Client: My target is a bacterial ACT domain-containing protein, with this sequence: MISQLTVFLANEKGRLAAASRVLSDAGINMQALFIADTADFGIVRIFCDTPALAAAKLAEAGFRATITPVIAVSVADEPGTLARLLEFCHQSSMNIEYGYCFAAGDGRAIDVLKIEGEGAEEALAAAGFKVLAPEEVYVVDPS

My starting design is a 65-residue minibinder: GLEERVERQVRLAEEAAKIFAELQGYTDVEVKAEQISEDIVAIYITFSSEKRSARIIDIHNFKRR

The two are predicted to dock like this:
Amino acid sequence: MISQLTVFLANEKGRLAAASRVLSDAGINMQALFIADTADFGIVRIFCDTPALAAAKLAEAGFRATITPVIAVSVADEPGTLARLLEFCHQSSMNIEYGYCFAAGDGRAIDVLKIEGEGAEEALAAAGFKVLAPEEVYVVDPS
Amino acid sequence: GLEERVERQVRLAEEAAKIFAELQGYTDVEVKAEQISEDIVAIYITFSSEKRSARIIDIHNFKRR
Repeated sequence: MISQLTVFLANEKGRLAAASRVLSDAGINMQALFIADTADFGIVRIFCDTPALAAAKLAEAGFRATITPVIAVSVADEPGTLARLLEFCHQSSMNIEYGYCFAAGDGRAIDVLKIEGEGAEEALAAAGFKVLAPEEVYVVDPS
Repeated sequence: GLEERVERQVRLAEEAAKIFAELQGYTDVEVKAEQISEDIVAIYITFSSEKRSARIIDIHNFKRR
């Protein structure tokens, strides 16, 4: 699995821009940014380089940030490949909580999935999907 | 209902996309939602500027089982 940065911004507008500035000021490259919530404003999902450093920088700035393990799959960057992945997950009784997709360049896209339960990563690999390791998708944190 | 939940998530996707566009130097953002299965909505986000464009898809399951 790979590391998604998760930031909790309950009940305060403008904090998203402030959190984003923390990462920008730290020189951390951000590849994608999403908001999800059951309230006005609460959960931001960030796909970025050095996610543990990013979480630490946000904590130093007073934000609550955690790392969420998610599955990354490489697909051809063309119509229908995301739908086929989602269909396989549905047919395999995988409960997709959320996901996102972005271009990786060179004709490839990265599909990111948060799937409830166990065994999803292994099932995807067994079905022939290219499951990605951290070093294939972002600059990993130094040891 | 489902329709209201989707509309709220689209507004949140627009807010996130605006911030991301400013950080990445895109000048235009287009957002379109599509229901792709009974419970899953895909929000397609297209970023553009004079020299480049990018596409991100934001995927939400409104029935978590």

Where does it sit on the target?

Consultant: Its first helix lies along target residues M30 to D37, and its third strand pairs with the target strand carrying G99 to C101. The structures and binding changes are all computed, with no confirmation by measurement.

Client: I'm planning to introduce D to P at position 58, where the binder's third strand rests against target F34. What happens to binding?

Consultant: Predicted binding decreases sharply. Proline still meets F34, but the binder's helix loses contacts with target L33 and I35. Proline lacks a backbone NH and probably distorts the strand.

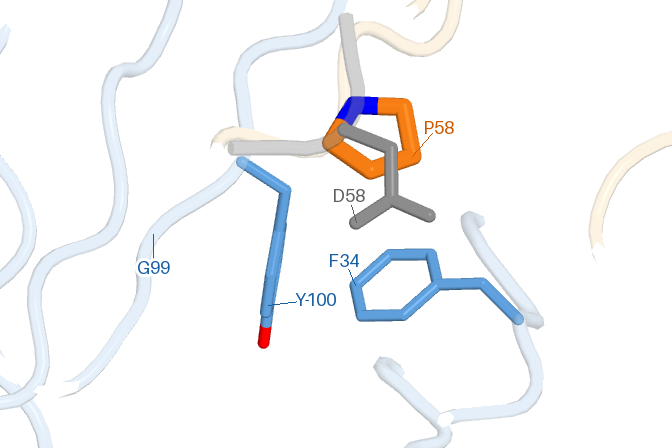
D to P at position 58 beside target F34, G99 and Y100, with the old side chain gray, the new one orange and target residues blue. Only one of the repeated predictions is pictured each time, with dashes for its possible hydrogen bonds; only those that persist from model to model count as bonds in the text.

Client: Binder I19, in the helix, touches target L16 and L33. What follows from I to S at position 19 with D to W at position 58?

Consultant: Decline, and a large one, in the prediction. No reliable bound arrangement emerges. Losing a hydrophobic contact or crowding target F34 could each be responsible.

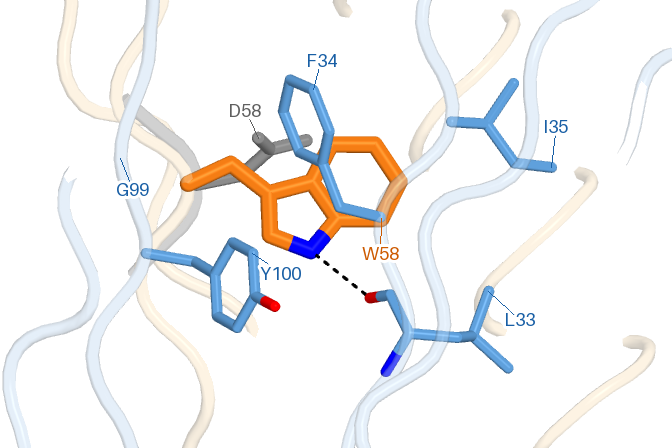
D to W at position 58, near target L33, F34, I35 and Y100.

Client: Helix residue E15 lies against target I35. Is the mutant with E to F at position 15 predicted to bind more strongly?

Consultant: Yes, it appears to, and it becomes the running best. F15 keeps target I35 and adds L16. An aromatic ring probably suits this hydrophobic patch better than a carboxylate does.

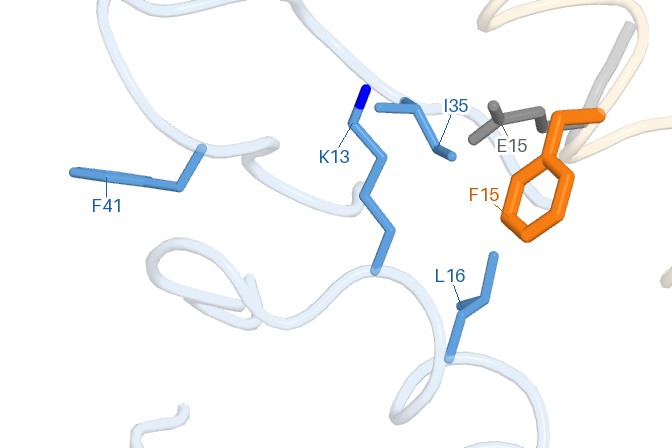
E to F at position 15, with target K13, L16, I35 and F41.

Client: A turn away, binder L12 contacts target K13, I35 and D37. Would L to F at position 12 be a gain or a loss?

Consultant: A large predicted loss. The ring keeps target I35 but trades K13 and D37 for F41, while other helix residues lose contacts with target L33 and F34. The extra bulk may displace the helix.

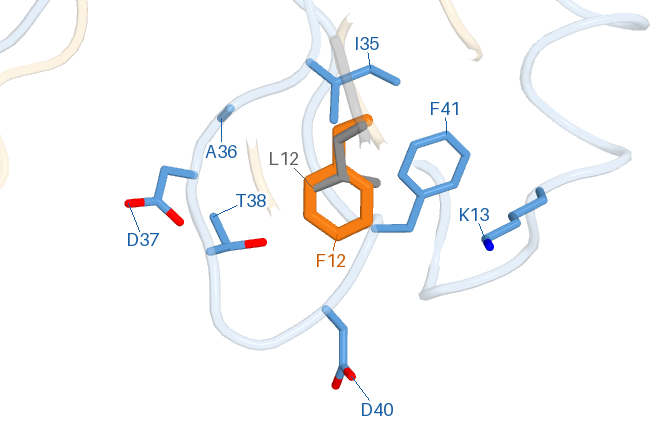
L to F at position 12, among target K13, I35, D37 and F41.

Client: Helix residue Q24 hydrogen-bonds to the backbone of target M30. Is Q to M at position 24 stronger or weaker than the running best?

Consultant: Weaker, as modelled. Methionine only grazes M30, and its side chain cannot donate a hydrogen bond, which likely explains the drop.

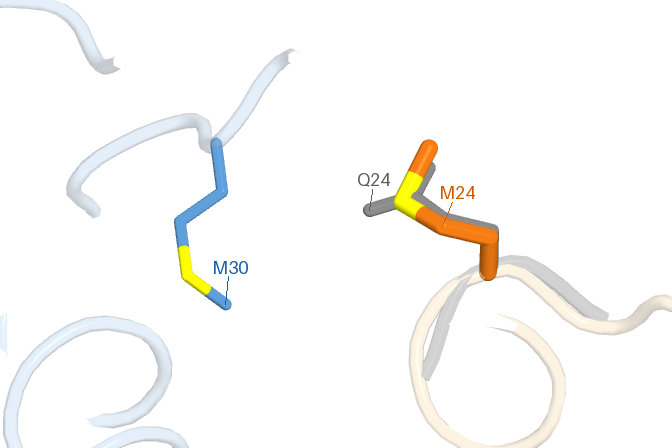
Q to M at position 24, next to target M30.

Client: In the helix, F20 covers target M30 through L33, and L23 brushes target S20 and M30. What is the expected outcome of F to Y at position 20 with L to Y at position 23?

Consultant: Probably much diminished binding. Y20 adds a hydrogen bond to the backbone of target Q31, and Y23 to that of I28, but binder I19 loses target L33. The new bonds may not repay the cost of accommodating larger, more polar groups, though neither substitution can be singled out.

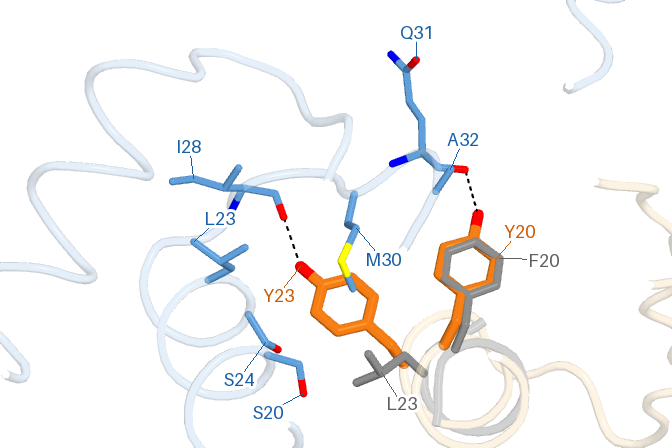
F to Y at position 20 and L to Y at position 23, with target S20, S24, I28, M30 and Q31.

Client: What happens to binding if I introduce only L to W at position 23, at that same light contact?

Consultant: Binding is predicted to fall steeply. Tryptophan lies against target S20, R21 and S24, while contacts shift at binder L12 and A16. Together with the tyrosine mutant, this suggests that large rings here unsettle the helix.

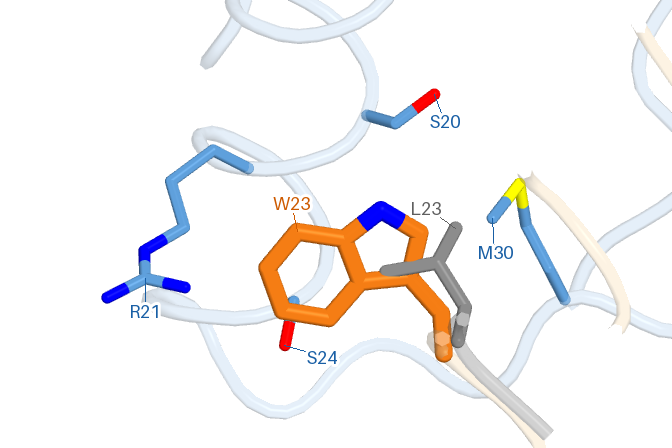
L to W at position 23, facing target S20, R21, S24 and M30.

Client: Binder F15 sits on target L16 and I35. Give me a verdict on F to D at position 15.

Consultant: Decline, by prediction. Aspartate loses L16 and hardly reaches I35, supporting the idea that this patch prefers a hydrophobic partner to an acid.

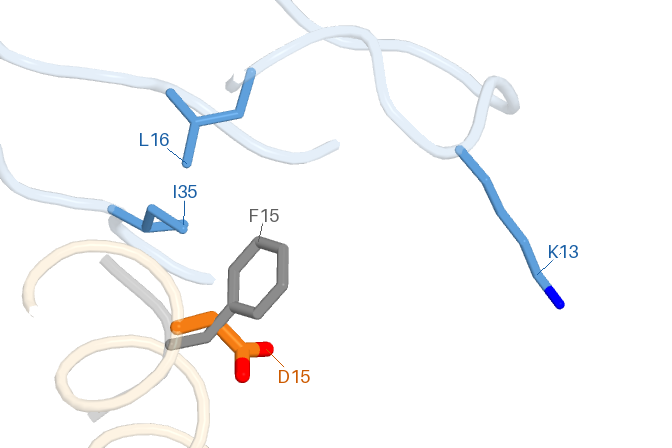
F to D at position 15, near target K13, L16 and I35.

Client: R65, in the binder's tail, makes no lasting target contact. Is R to P at position 65 predicted to bind more strongly?

Consultant: No, it appears to bind more weakly. Proline has no steady partner either. The helix loses contacts with target K13, L33 and F34, but nothing local explains why.

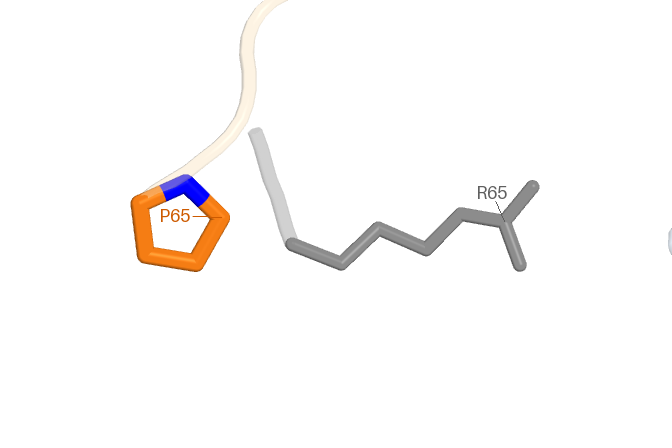
R to P at position 65, with the old binder laid onto the new pose and no target residue close enough to draw.

Client: Helix residue Q9 hydrogen-bonds to the target backbone at I35 and D37. Strand residue I59 touches target L82, G99 and Y100. Would Q to A at position 9 with I to H at position 59 be a gain or a loss?

Consultant: A predicted loss. A9 merely touches D37. H59 keeps its neighbours and its backbone pairing with G99, reaches target L86, and hydrogen-bonds to target D111 and the Y100 backbone. The cost could come from losing glutamine's bonds or from placing a polar ring among leucines.

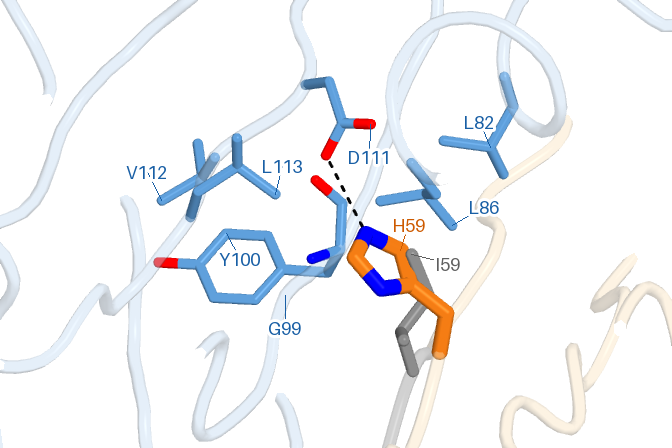
I to H at position 59, among target L82, L86, G99, Y100 and D111.

Client: In the third strand, A54 has no steady partner, while D58 meets target F34. Is A to E at position 54 with D to L at position 58 stronger or weaker than the running best?

Consultant: Far weaker, in the prediction. The mutant cannot be placed on the target with confidence, so there are no contacts to explain the result or divide the blame.

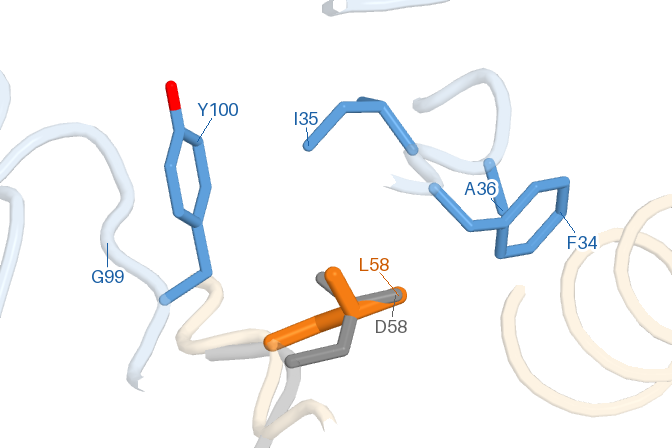
D to L at position 58, beside target F34, I35, A36 and Y100.

Client: Binder F20 spans target M30 through L33, and A42, in the second strand, has no stable target contact. What do you expect from F to L at position 20 with A to L at position 42?

Consultant: Probably improved binding, and both substitutions join F15 in the running best. L20 keeps only target A32 and L33, while L42 reaches target L82. The new hydrophobic contact may help, as may an easier fit for the helix, but neither substitution is seen alone.

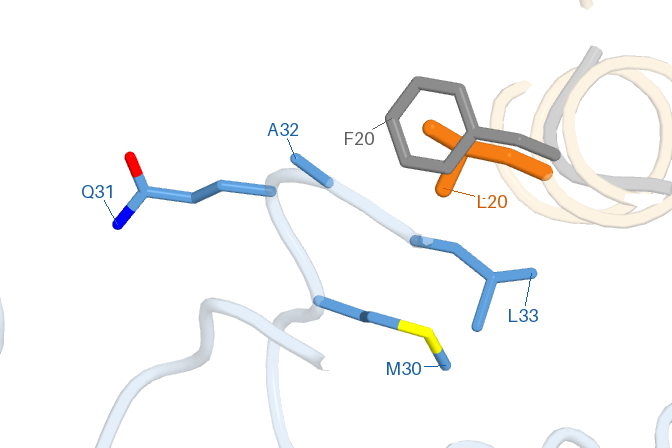
F to L at position 20, along target M30, Q31, A32 and L33.

Client: Helix residue A13 lacks a steady contact. Strand residue I57 nestles against target L82 and C101, pairing with the C101 backbone. What happens with A to S at position 13 and I to T at position 57?

Consultant: Predicted binding decreases greatly, leaving no trustworthy pose. Threonine suits strands but offers L82 less hydrophobic surface, and serine may weaken the helix. Either could contribute.

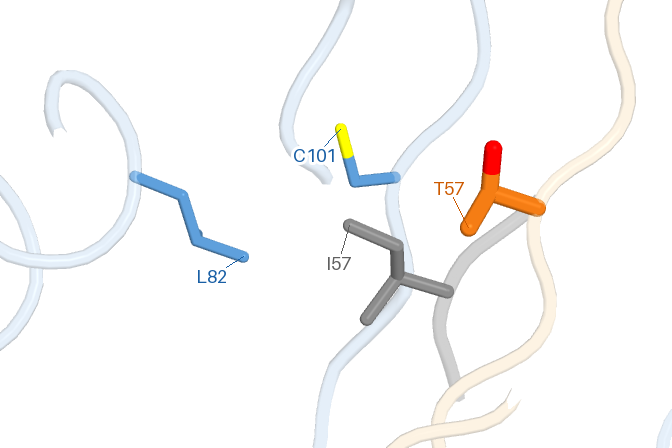
I to T at position 57 near target L82 and C101, with the mutant laid onto the earlier design's pose.

Client: Strand residue H60 skims target I35 and D37, and tail residue R64 has no regular partner. A verdict on H to W at position 60 with R to L at position 64?

Consultant: Decline, predicted to be large. W60 meets target A36 and L64 meets target N95 and E97, while binder I19 loses target L33. Leucine may be a poor match for those polar neighbours, but the contacts don't settle the cause.

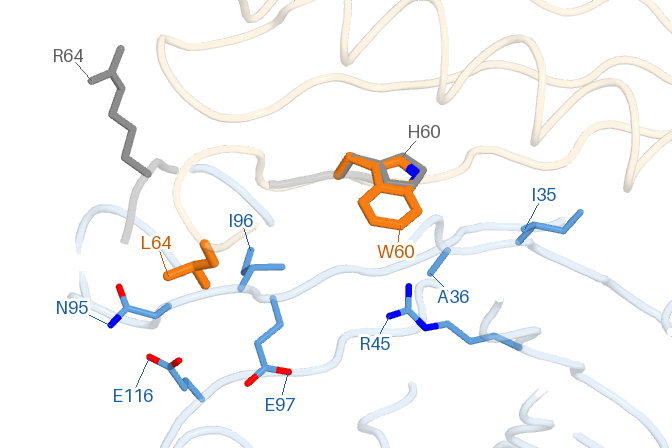
H to W at position 60 and R to L at position 64 near target A36, N95 and E97, with the old binder laid onto the new pose.

Client: Strand residue N61 hydrogen-bonds to the backbone of target I96. Is N to D at position 61 predicted to bind more strongly?

Consultant: No, it appears to bind much more weakly. The bond disappears, and aspartate scarcely contacts I96. Asparagine's amide probably donates to a backbone carbonyl, which a carboxylate of nearly the same shape cannot do.

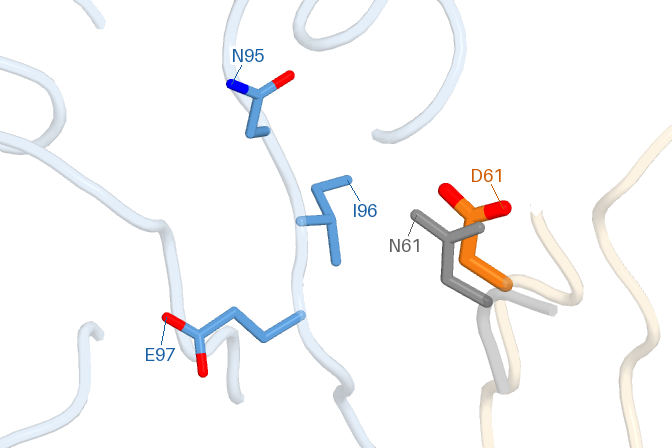
N to D at position 61, beside target N95, I96 and E97.

Client: Binder D58 leans on target F34, and H60 lightly touches target I35 and D37. Would D to M at position 58 with H to F at position 60 be a gain or a loss?

Consultant: A heavy loss, as computed. Both new side chains contact F34, and M58 adds target L33. However, binder Q9 loses its bond to target I35, and I19 and L20 lose target L33 and A32, respectively. The bulkier strand may compete with the helix for space.

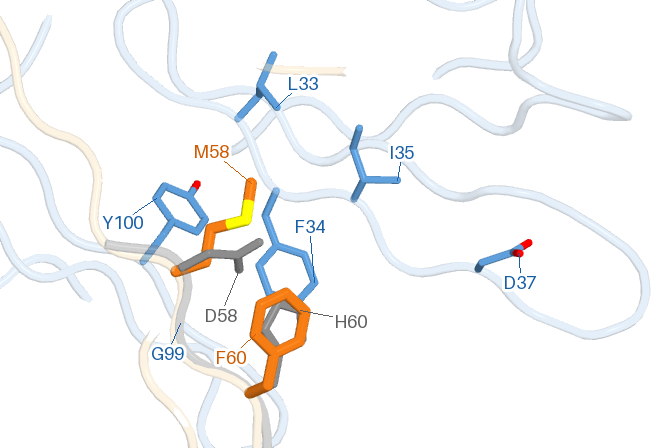
D to M at position 58 and H to F at position 60, with target L33, F34, I35 and D37.

Client: Which design is best overall?

Consultant: The one carrying E to F at position 15, F to L at position 20 and A to L at position 42, predicted to be far better than the start: GLEERVERQVRLAEFAAKILAELQGYTDVEVKAEQISEDIVLIYITFSSEKRSARIIDIHNFKRR

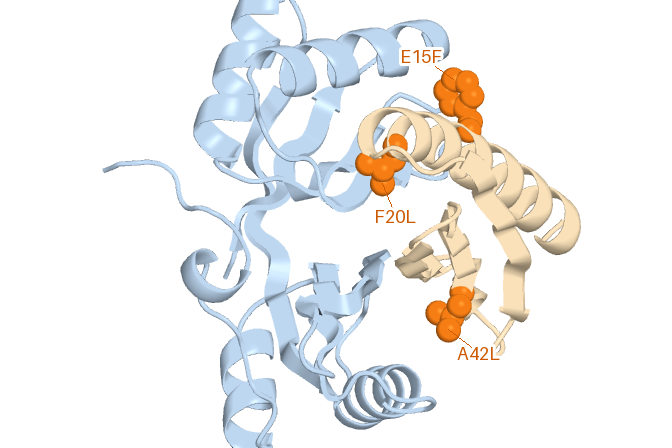
The whole final complex, with the target pale blue, the binder pale orange and side chains that differ from the start as orange spheres.

Client: So what does this target want from a binder?

Consultant: The predictions favor a hydrophobic helix face over target L16, L33 and I35, built from binder L12, F15, A16, I19 and L20. They also favor a strand whose I57 and I59 pair with the backbone of target C101 and G99, with both side chains joining binder L42 around target L82. The leucines at 20 and 42 are supported only as a pair.

Around that core, they favor amides that bond to the target backbone: binder Q24, N61 and, less certainly, Q9.

They disfavor acids at binder positions 15 and 61, large rings at 12 and 23, and proline at 58 or 65. Keeping D58 and H60 looks safest, although their bulky replacements appear only alongside other substitutions. Extra contacts alone are a poor guide, since several mutants gain them while losing existing helix contacts and are predicted to bind more weakly.